# Antibody Fv substitutions against the putative regulatory protein LFE_0963

Target, bacterial LFE_0963 (possibly one domain of it): MSSRTQAFVNIGLGNVVAMGHIISIVGVNSAPVRRMREAAQEKNLLIDASEGRRTRSVIIMDSGHIILSALQPETLGNRMNGREEDSDAGDSE

Starting Fv: VH: QVQLVQSGAEVKKPGSSVKVSCKASGGSSNNYIISWVRQAPGQGLEYLGWIVLYYSFAKYNEKFKGRVTITADKSTSTAYMELSSLRSEDTAVYYCAREDPLVIGADFSLAYWGQGTMVTVSS VL: DVVMTQSPLSLPVTLGQPASISCRSSQSLVDSDGDSYLYWFQQRPGQSPRRLIYKASNRDSGVPDRFSGSGSGTDFTLKISRVEAEDVGVYYCMQGLQTIATFGQGTKLEIK

In silico complex, binder last:
């Protein structure tokens, strides 16, 4: 299997994000994360890619955008490292 | 490793304003939160509000809304708290505390505290 | 507004004996992740507050294991299994569920 350079990671529900612009992926509910989410929302920089499902990850972008995902941080990390197949976002399961 | 250094003690007259600074160092990013908490002599802790430095977005405890302003200078990693229309009841030690939402696997809610700034309001 | 109520407000304790501080919130501090967003702080005389416990039961690094937190929802407890002289100070609970935090009144722990 040839090496494949992945420029985007699937963050669930048919959504992808450019990996080169991700600063970090964190859990969802600590007070600091909630304050950051509130600030981003007020600045129109919050993108909700969890779409009615339980949010499990907060993806912090170098642009200042914050993206909410229903995938767990470990799942996203594995996808970015090439350790887990991208199976749920517009792909067959 | 994270340090928060606050400006020095101040003595103010009623009706004036005070601006306390809080300079952060030793952190890994400029996308963190500074909270402000005060403590009148012999009294408990009272939360004033917070700012996310990257967005320059602040939110205030409604008790202080209209009198407190929290700002930041990202280039110097410094947050400021200004309290206006000072009264004797505003005599307190004012603390800043830092939270860093970008540190994975830890809850850093009010984890790091400055040394405090005594503000005395007297005629 | 989430009101945090501590008891007792004054706690004289004999060295080496256990101490227990209660904190009650006016509404549940459990969020969708199942965690309780309750925090404990210690303030020694003349010092800044220091966080001891985050999310009800998680002890911060460098906090002695004689400190433990428990509880969920609205009822929480901080326990010190064997009080030492250095434990003198005021202890505060805080809710961190809402983005404007609120503190309990404080419990002054003294050696009698």
């Amino acid at each position: 299997m040839s090496s494949r350079t992945q420029a985007f990671v699937n963050i669930g529900l048919g959504n992808v994000v450019a990996m080169g612009h991700i600063i970090s992926i964190v859990g969802v509910n600590s007070a600091p994360v909630r304050r950051m989410r509130e600030a981003a929302q007020e600045k129109n920089l919050l993108i909700d890619a969890s779409e009615g499902r339980r949010t499990r990850s907060v993806i912090i972008m170098d642009s200042g955008h914050i993206i909410l995902s229903a995938l767990q941080p470990e799942t996203l990390g594995n996808r970015m490292n090439g350790r887990e197949e991208d199976s749920d976002a517009g792909d067959s399961e | 490793q994270v340090q928060l250094v606050q400006s020095g003690a101040e003595v103010k007259k009623p009706g004036s304003s005070v601006k306390v600074s809080c300079k952060a160092s030793g952190g890994s990013s400029n996308n963190y939160i500074i909270s402000w908490v005060r403590q009148a002599p012999g009294q408990g802790l009272e939360y004033l509000g917070w700012i996310v430095l990257y967005y320059s977005f602040a939110k205030y405890n409604e008790k202080f809304k209209g009198r407190v302003t929290i700002t930041a200078d990202k280039s110097t990693s410094t947050a400021y708290m200004e309290l206006s229309s000072l009264r004797s009841e505003d005599t307190a030690v004012y603390y800043c505390a830092r939270e860093d939402p970008l540190v994975i696997g830890a809850d850093f809610s009010l984890a790091y505290w400055g040394q405090g700034t005594m503000v005395t309001v007297s005629s | 507004d989430v009101v945090m109520t501590q008891s007792p407000l004054s706690l004289p304790v004999t060295l080496g004996q256990p101490a227990s501080i209660s904190c009650r919130s006016s509404q549940s501090l459990v969020d969708s992740d199942g965690d309780s967003y309750l925090y404990w702080f210690q303030q020694r005389p003349g010092q800044s507050p220091r966080r001891l416990i985050y999310k009800a039961s998680n002890r911060d690094s460098g906090v002695p294991d004689r400190f433990s937190g428990s509880g969920s929802g609205t009822d929480f407890t901080l326990k010190i299994s064997r009080v030492e002289a250095e434990d003198v100070g005021v202890y505060y609970c805080m809710q961190g569920l809402q983005t404007i935090a609120t503190f309990g009144q404080g419990t002054k722990l003294e050696i009698k």

The site centers on a target helix running from A31 to K43. The heavy chain covers target P32, M36 and A39, reaches the nearby strand residues I60 and G64, and forms salt bridges with R35 and E38. The light chain meets a polar patch of the target comprising N29, S30, R34, R35 and R54.

Numbering is sequential along each chain. All structures and outcomes here come from computation, not measurement.

## Heavy-chain S109->A / light-chain Y37->S

This candidate is expected to be a far stronger binder than the start and becomes the working design. Light-chain Y37 rests against target N29 and S30 and hydrogen-bonds to the N29 backbone, whereas serine bonds to target R34. Heavy-chain 109 contacts target P32 either way.

Heavy-chain E99 gains packing against target R35, heavy-chain D107 reaches target S30, and light-chain S32 bonds to target N29, although light-chain D31 loses its salt bridge to target R34. Removing the ring may let the loops settle closer, but neither substitution is tested alone.

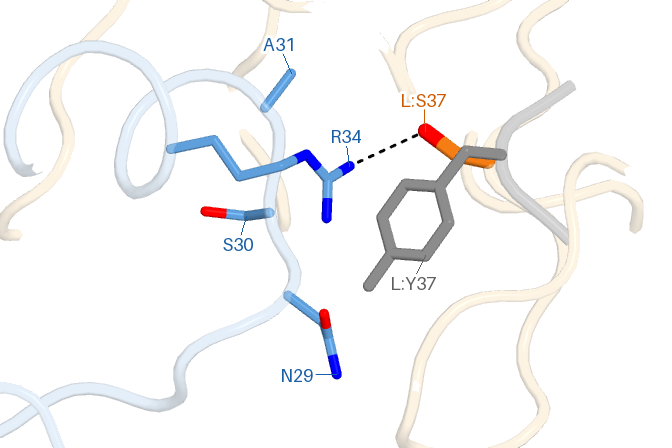
Light-chain Y37->S near target N29, S30 and R34, with the old side chain gray, the new one orange and the target blue. The close-ups each come from a single predicted structure, whose polar contacts are dashed; the text counts only contacts that most of the models share.

## Heavy-chain F57->Y / light-chain L97->Y

The pair gives a poorer predicted binder than the working design. Heavy-chain Y57 still lies against target A39 and E42 and adds a hydrogen bond to E38, while light-chain Y97 keeps the backbone bond to target R34. Heavy-chain D107 leaves target S30, but the contacts otherwise explain little.

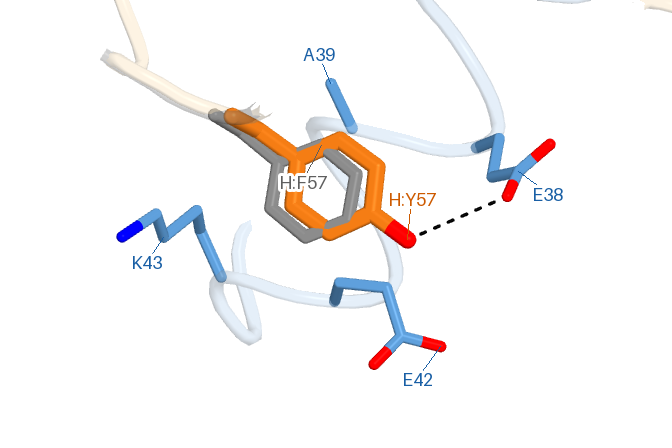
Heavy-chain F57->Y beside target E38, A39, E42 and K43.

## Heavy-chain I33->D / W50->Y

A weaker binder is expected. Heavy-chain D33 exchanges isoleucine's packing against target P32 and R35 for a salt bridge to R35. Heavy-chain Y50 stays against target R35 but hydrogen-bonds to E38 instead of packing there. Polar bonds may not repay the lost nonpolar cover, since polar groups must shed water to form them.

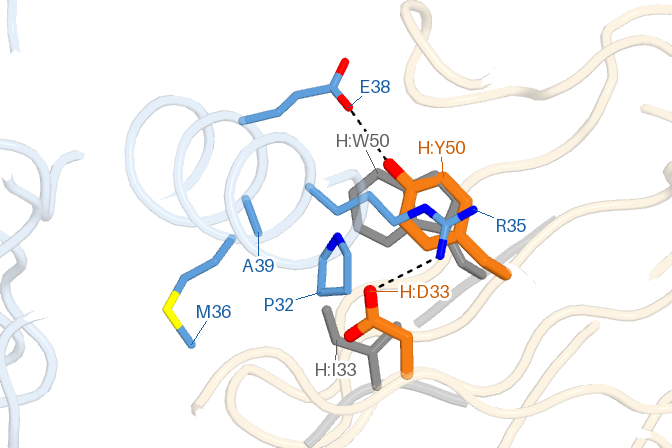
Heavy-chain I33->D / W50->Y around target P32, R35 and E38.

## Heavy-chain F57->P

Proline makes a poorer predicted binder. The phenylalanine ring covers target A39 and E42, while proline holds no lasting contact, and heavy-chain P101 also comes away from target P32 and V33. Both the missing ring and proline's backbone constraint could contribute.

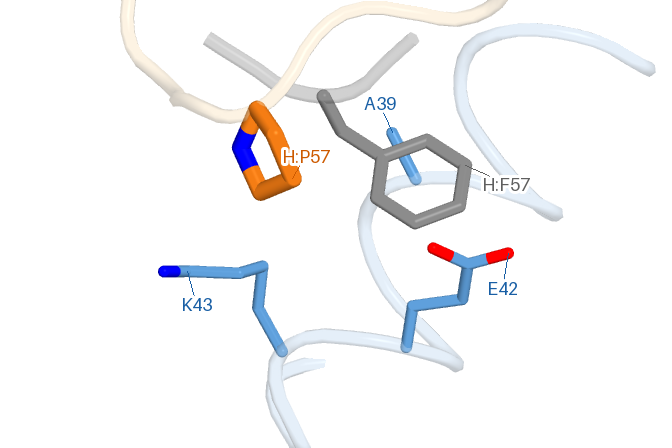
Heavy-chain F57->P beside target A39, E42 and K43.

## Light-chain K55->D / L97->E

This candidate is expected to be a weaker binder. Light-chain K55 donates a hydrogen bond to the target N29 backbone, which aspartate cannot replace. Light-chain E97 retains the backbone bond to target R34. The lost lysine bond is a plausible cause, though the pair also makes the light chain more negative.

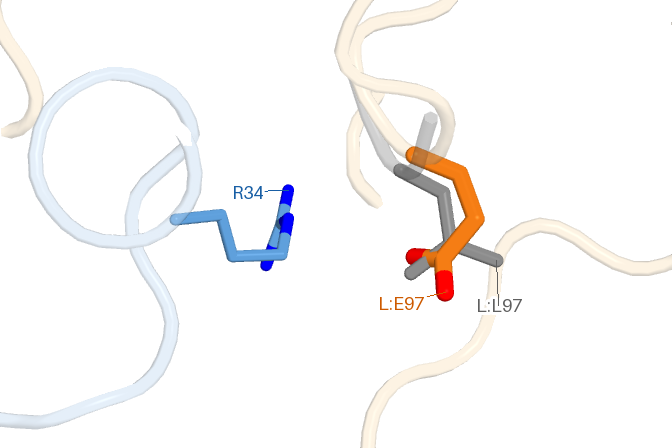
Light-chain L97->E beside target R34.

## Heavy-chain F57->M / light-chain L97->Y

The result is a poorer predicted binder. Methionine keeps contact with target A39 and E42 and adds K43, and heavy-chain K59 gains a salt bridge to target E42. Light-chain Y97, however, loses the backbone bond and only grazes target R34. Both candidates containing this tyrosine fare worse, but both also replace heavy-chain F57, so the cause stays open.

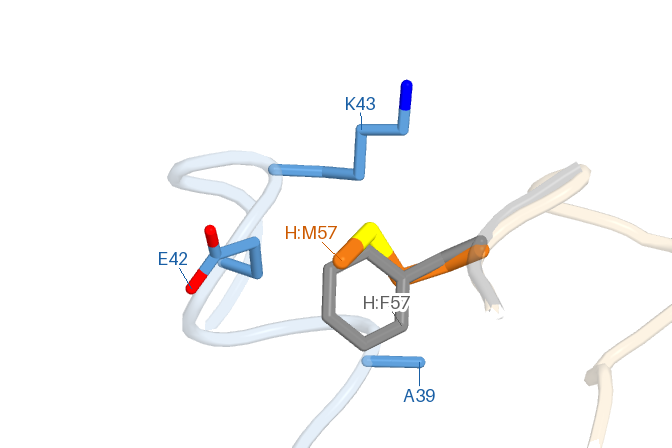
Heavy-chain F57->M beside target A39, E42 and K43.

## Heavy-chain W50->Q / light-chain D33->Q

A far weaker binder is expected here. In the working design, heavy-chain W50 lies against target R35 and E38, while light-chain D33 hydrogen-bonds to target N29 and pairs with target R54. Glutamine offers neither the broad ring nor the charge. The candidate cannot be placed reliably on the target, so its contacts are unknown.

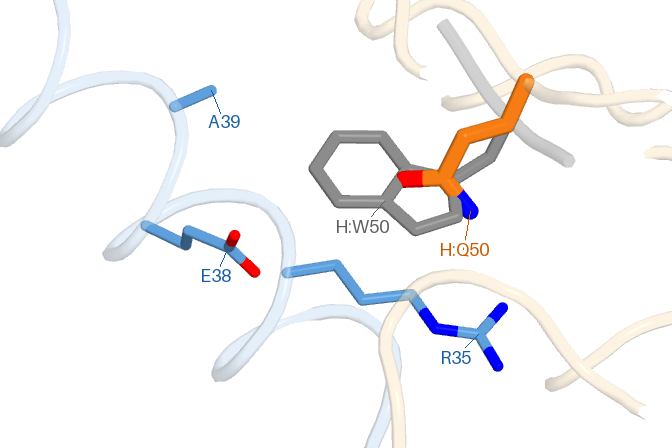
Heavy-chain W50->Q with target R35, E38 and A39.

## Heavy-chain V52->L / K59->Y

Together these make a far poorer predicted binder, with no dependable model of the complex. Beforehand, heavy-chain V52 touches target A39 and heavy-chain K59 forms a salt bridge with target E38. Tyrosine removes that positive charge and leucine may crowd the helix, but either explanation is an inference.

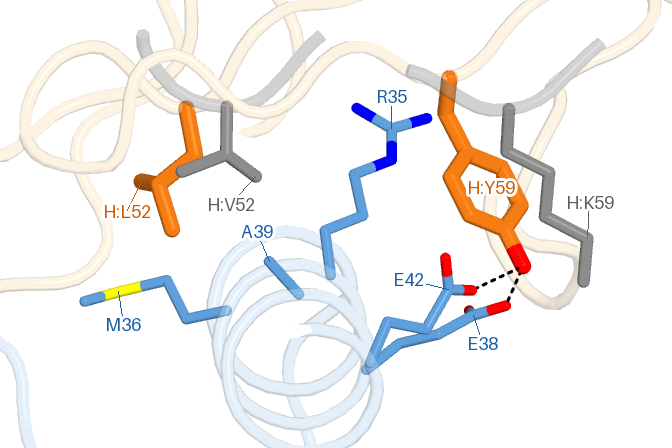
Heavy-chain V52->L / K59->Y with target M36, E38, A39 and E42.

## Heavy-chain I33->Y / Y55->M

This candidate is expected to be a much weaker binder, and its placement is uncertain. Heavy-chain Y55 ordinarily nestles among target M36, A39, A40, K43, L45 and G64, bonding to the G64 backbone. Methionine lacks both its ring and its hydroxyl. Tyrosine may also be too large where heavy-chain I33 meets target P32 and R35.

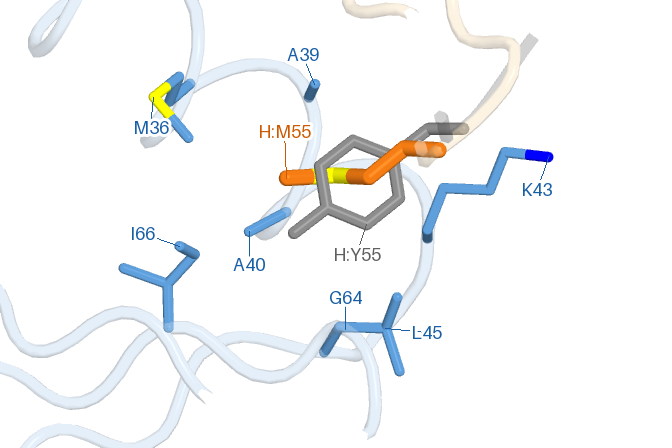
Heavy-chain Y55->M among target M36, A39, A40, K43, L45 and G64.

## Light-chain G96->E

Glutamate yields a poorer predicted binder. Glycine's backbone bond to target R34 gives way to packing against target A31 and R35 and a salt bridge with R35. Meanwhile, heavy-chain E99, L102 and D107 each lose a contact. Target R35 already has an acidic partner in heavy-chain E99, so another may disturb more than it adds.

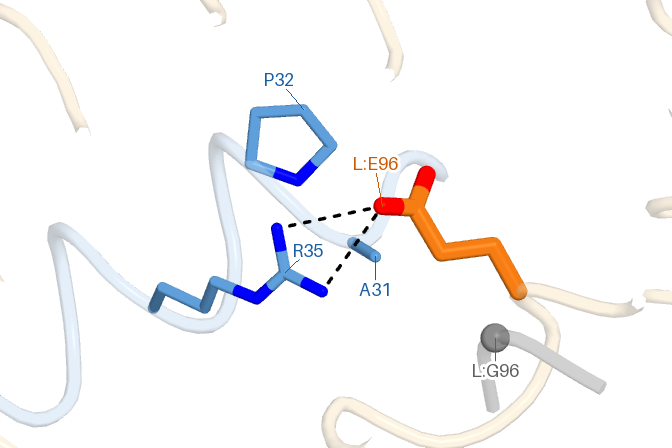
Light-chain G96->E near target A31, P32 and R35.

## Light-chain T99->R

The arginine candidate is expected to be a weaker binder. Threonine fits against target R34 and R35, with a backbone hydrogen bond to R35 and a further bond to E38. Arginine offers only a salt bridge to target E38, and heavy-chain W50 and K59 stop packing against that residue. The compact side chain appears to suit this junction better.

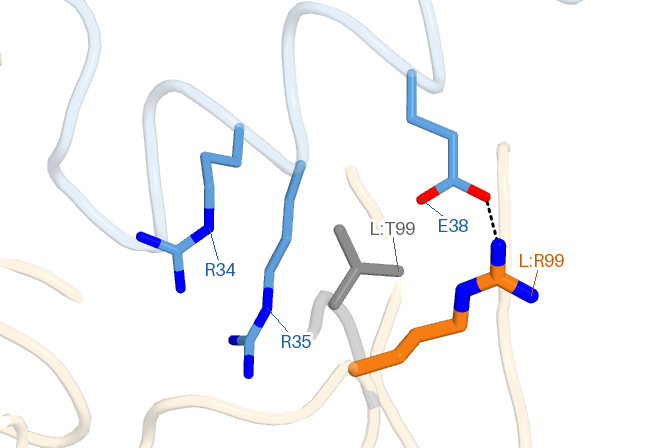
Light-chain T99->R near target R34, R35 and E38.

## Light-chain S37->P

This substitution gives a poorer predicted binder. Serine hydrogen-bonds to target R34, whereas proline has no hydroxyl and merely brushes it. Heavy-chain L102 also loses a backbone bond to target S24. Being smaller than the original tyrosine is apparently not enough.

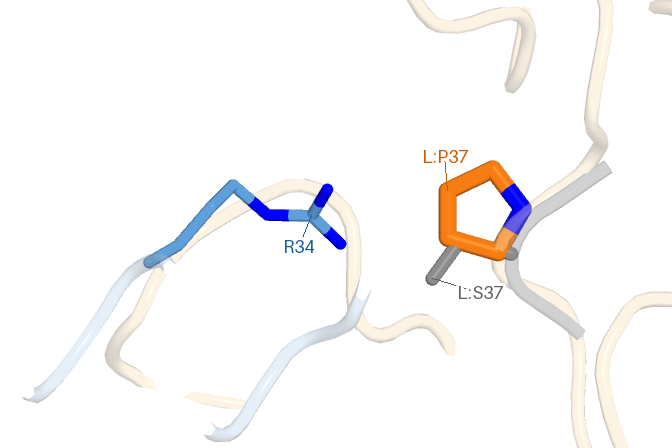
Light-chain S37->P beside target R34.

## Light-chain D33->N

Asparagine is expected to make a weaker binder. It preserves the packing and hydrogen bond with target N29 but loses the salt bridge to target R54. Because the two side chains are so similar in shape, charge is the likely difference, although heavy-chain L102 again loses its bond to target S24.

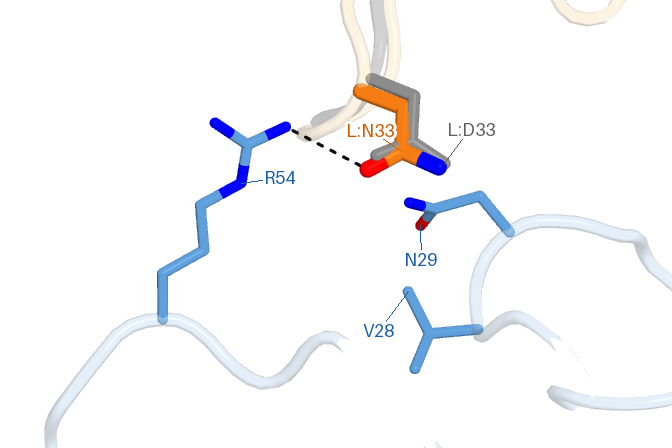
Light-chain D33->N near target V28, N29 and R54.

## Heavy-chain V52->A / Y54->R

This candidate is a better predicted binder and becomes the working design. Heavy-chain V52 and Y54 sit against target A39 and G64, respectively. Their replacements make only glancing contact, alanine with target M36 and A39, and arginine with target I23 and M61 through G64. Heavy-chain I33 gains packing against target M36, which may reflect a closer fit, but the contacts do not clearly explain the gain or assign it to either substitution.

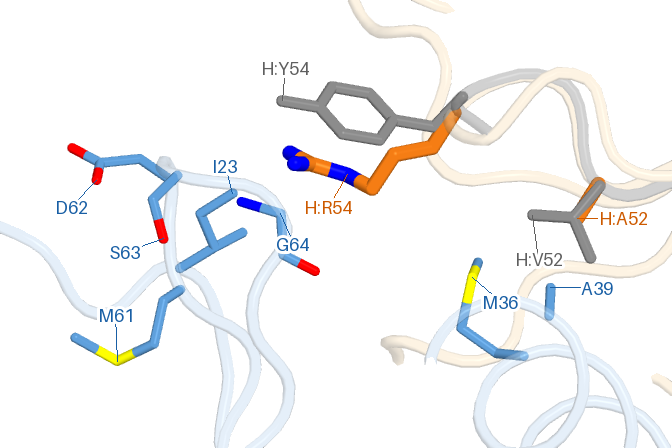
Heavy-chain V52->A / Y54->R near target I23, M36, A39 and M61 through G64.

## Heavy-chain F108->N

A stronger binder than the updated working design is expected, and the substitution is kept. Both side chains only skim target P32, and heavy-chain W50 loses its packing against target E38. The contacts do not account for the improvement.

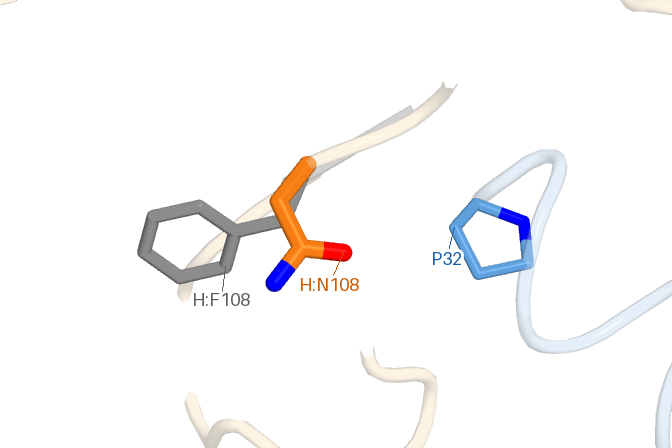
Heavy-chain F108->N beside target P32.

## The resulting design

The best design overall combines heavy-chain V52->A / Y54->R / F108->N / S109->A with light-chain Y37->S and is expected to be a far stronger binder than the start. In its confidently modelled interface, heavy-chain R54 lies against target M36 and hydrogen-bonds to the target M61 backbone.

Final Fv: VH: QVQLVQSGAEVKKPGSSVKVSCKASGGSSNNYIISWVRQAPGQGLEYLGWIALRYSFAKYNEKFKGRVTITADKSTSTAYMELSSLRSEDTAVYYCAREDPLVIGADNALAYWGQGTMVTVSS VL: DVVMTQSPLSLPVTLGQPASISCRSSQSLVDSDGDSSLYWFQQRPGQSPRRLIYKASNRDSGVPDRFSGSGSGTDFTLKISRVEAEDVGVYYCMQGLQTIATFGQGTKLEIK

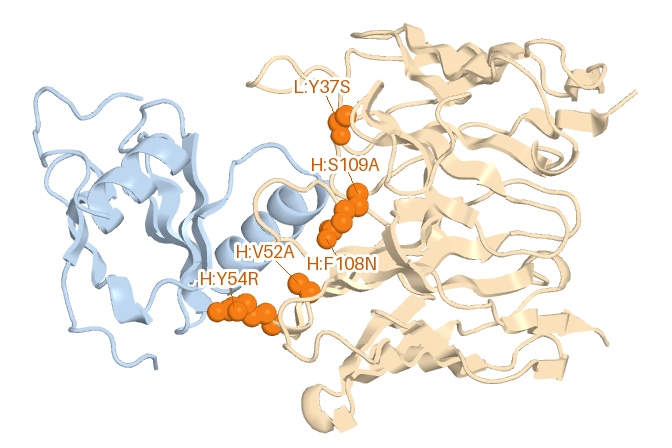
The final complex, with the target pale blue, the binder pale orange and the side chains that differ from the start as orange spheres.

## What this target wants from a binder

The predictions favor nonpolar cover along the target helix from heavy-chain I33, W50, Y55, F57 and P101, with Y55 also reaching the target G64 backbone. Of these, only F57 is varied alone. They also favor matched charges: heavy-chain E99 with target R35, heavy-chain K59 with target E38 and, best supported, light-chain D33 with target R54.

Around target R34 and R35, the preference is for compact residues that hydrogen-bond through side chain or backbone, namely light-chain S37, G96 and T99. Light-chain L97 adds a backbone bond there, and light-chain K55 supplies a donor for target N29. Heavy-chain N108 is favored on its own, while heavy-chain A52, R54 and A109 are supported only in combination.

The predictions argue against proline at heavy-chain 57 or light-chain 37, long charged side chains at light-chain 96 or 99, and trading established packing or hydrogen bonds for an extra salt bridge to target R35 or E38.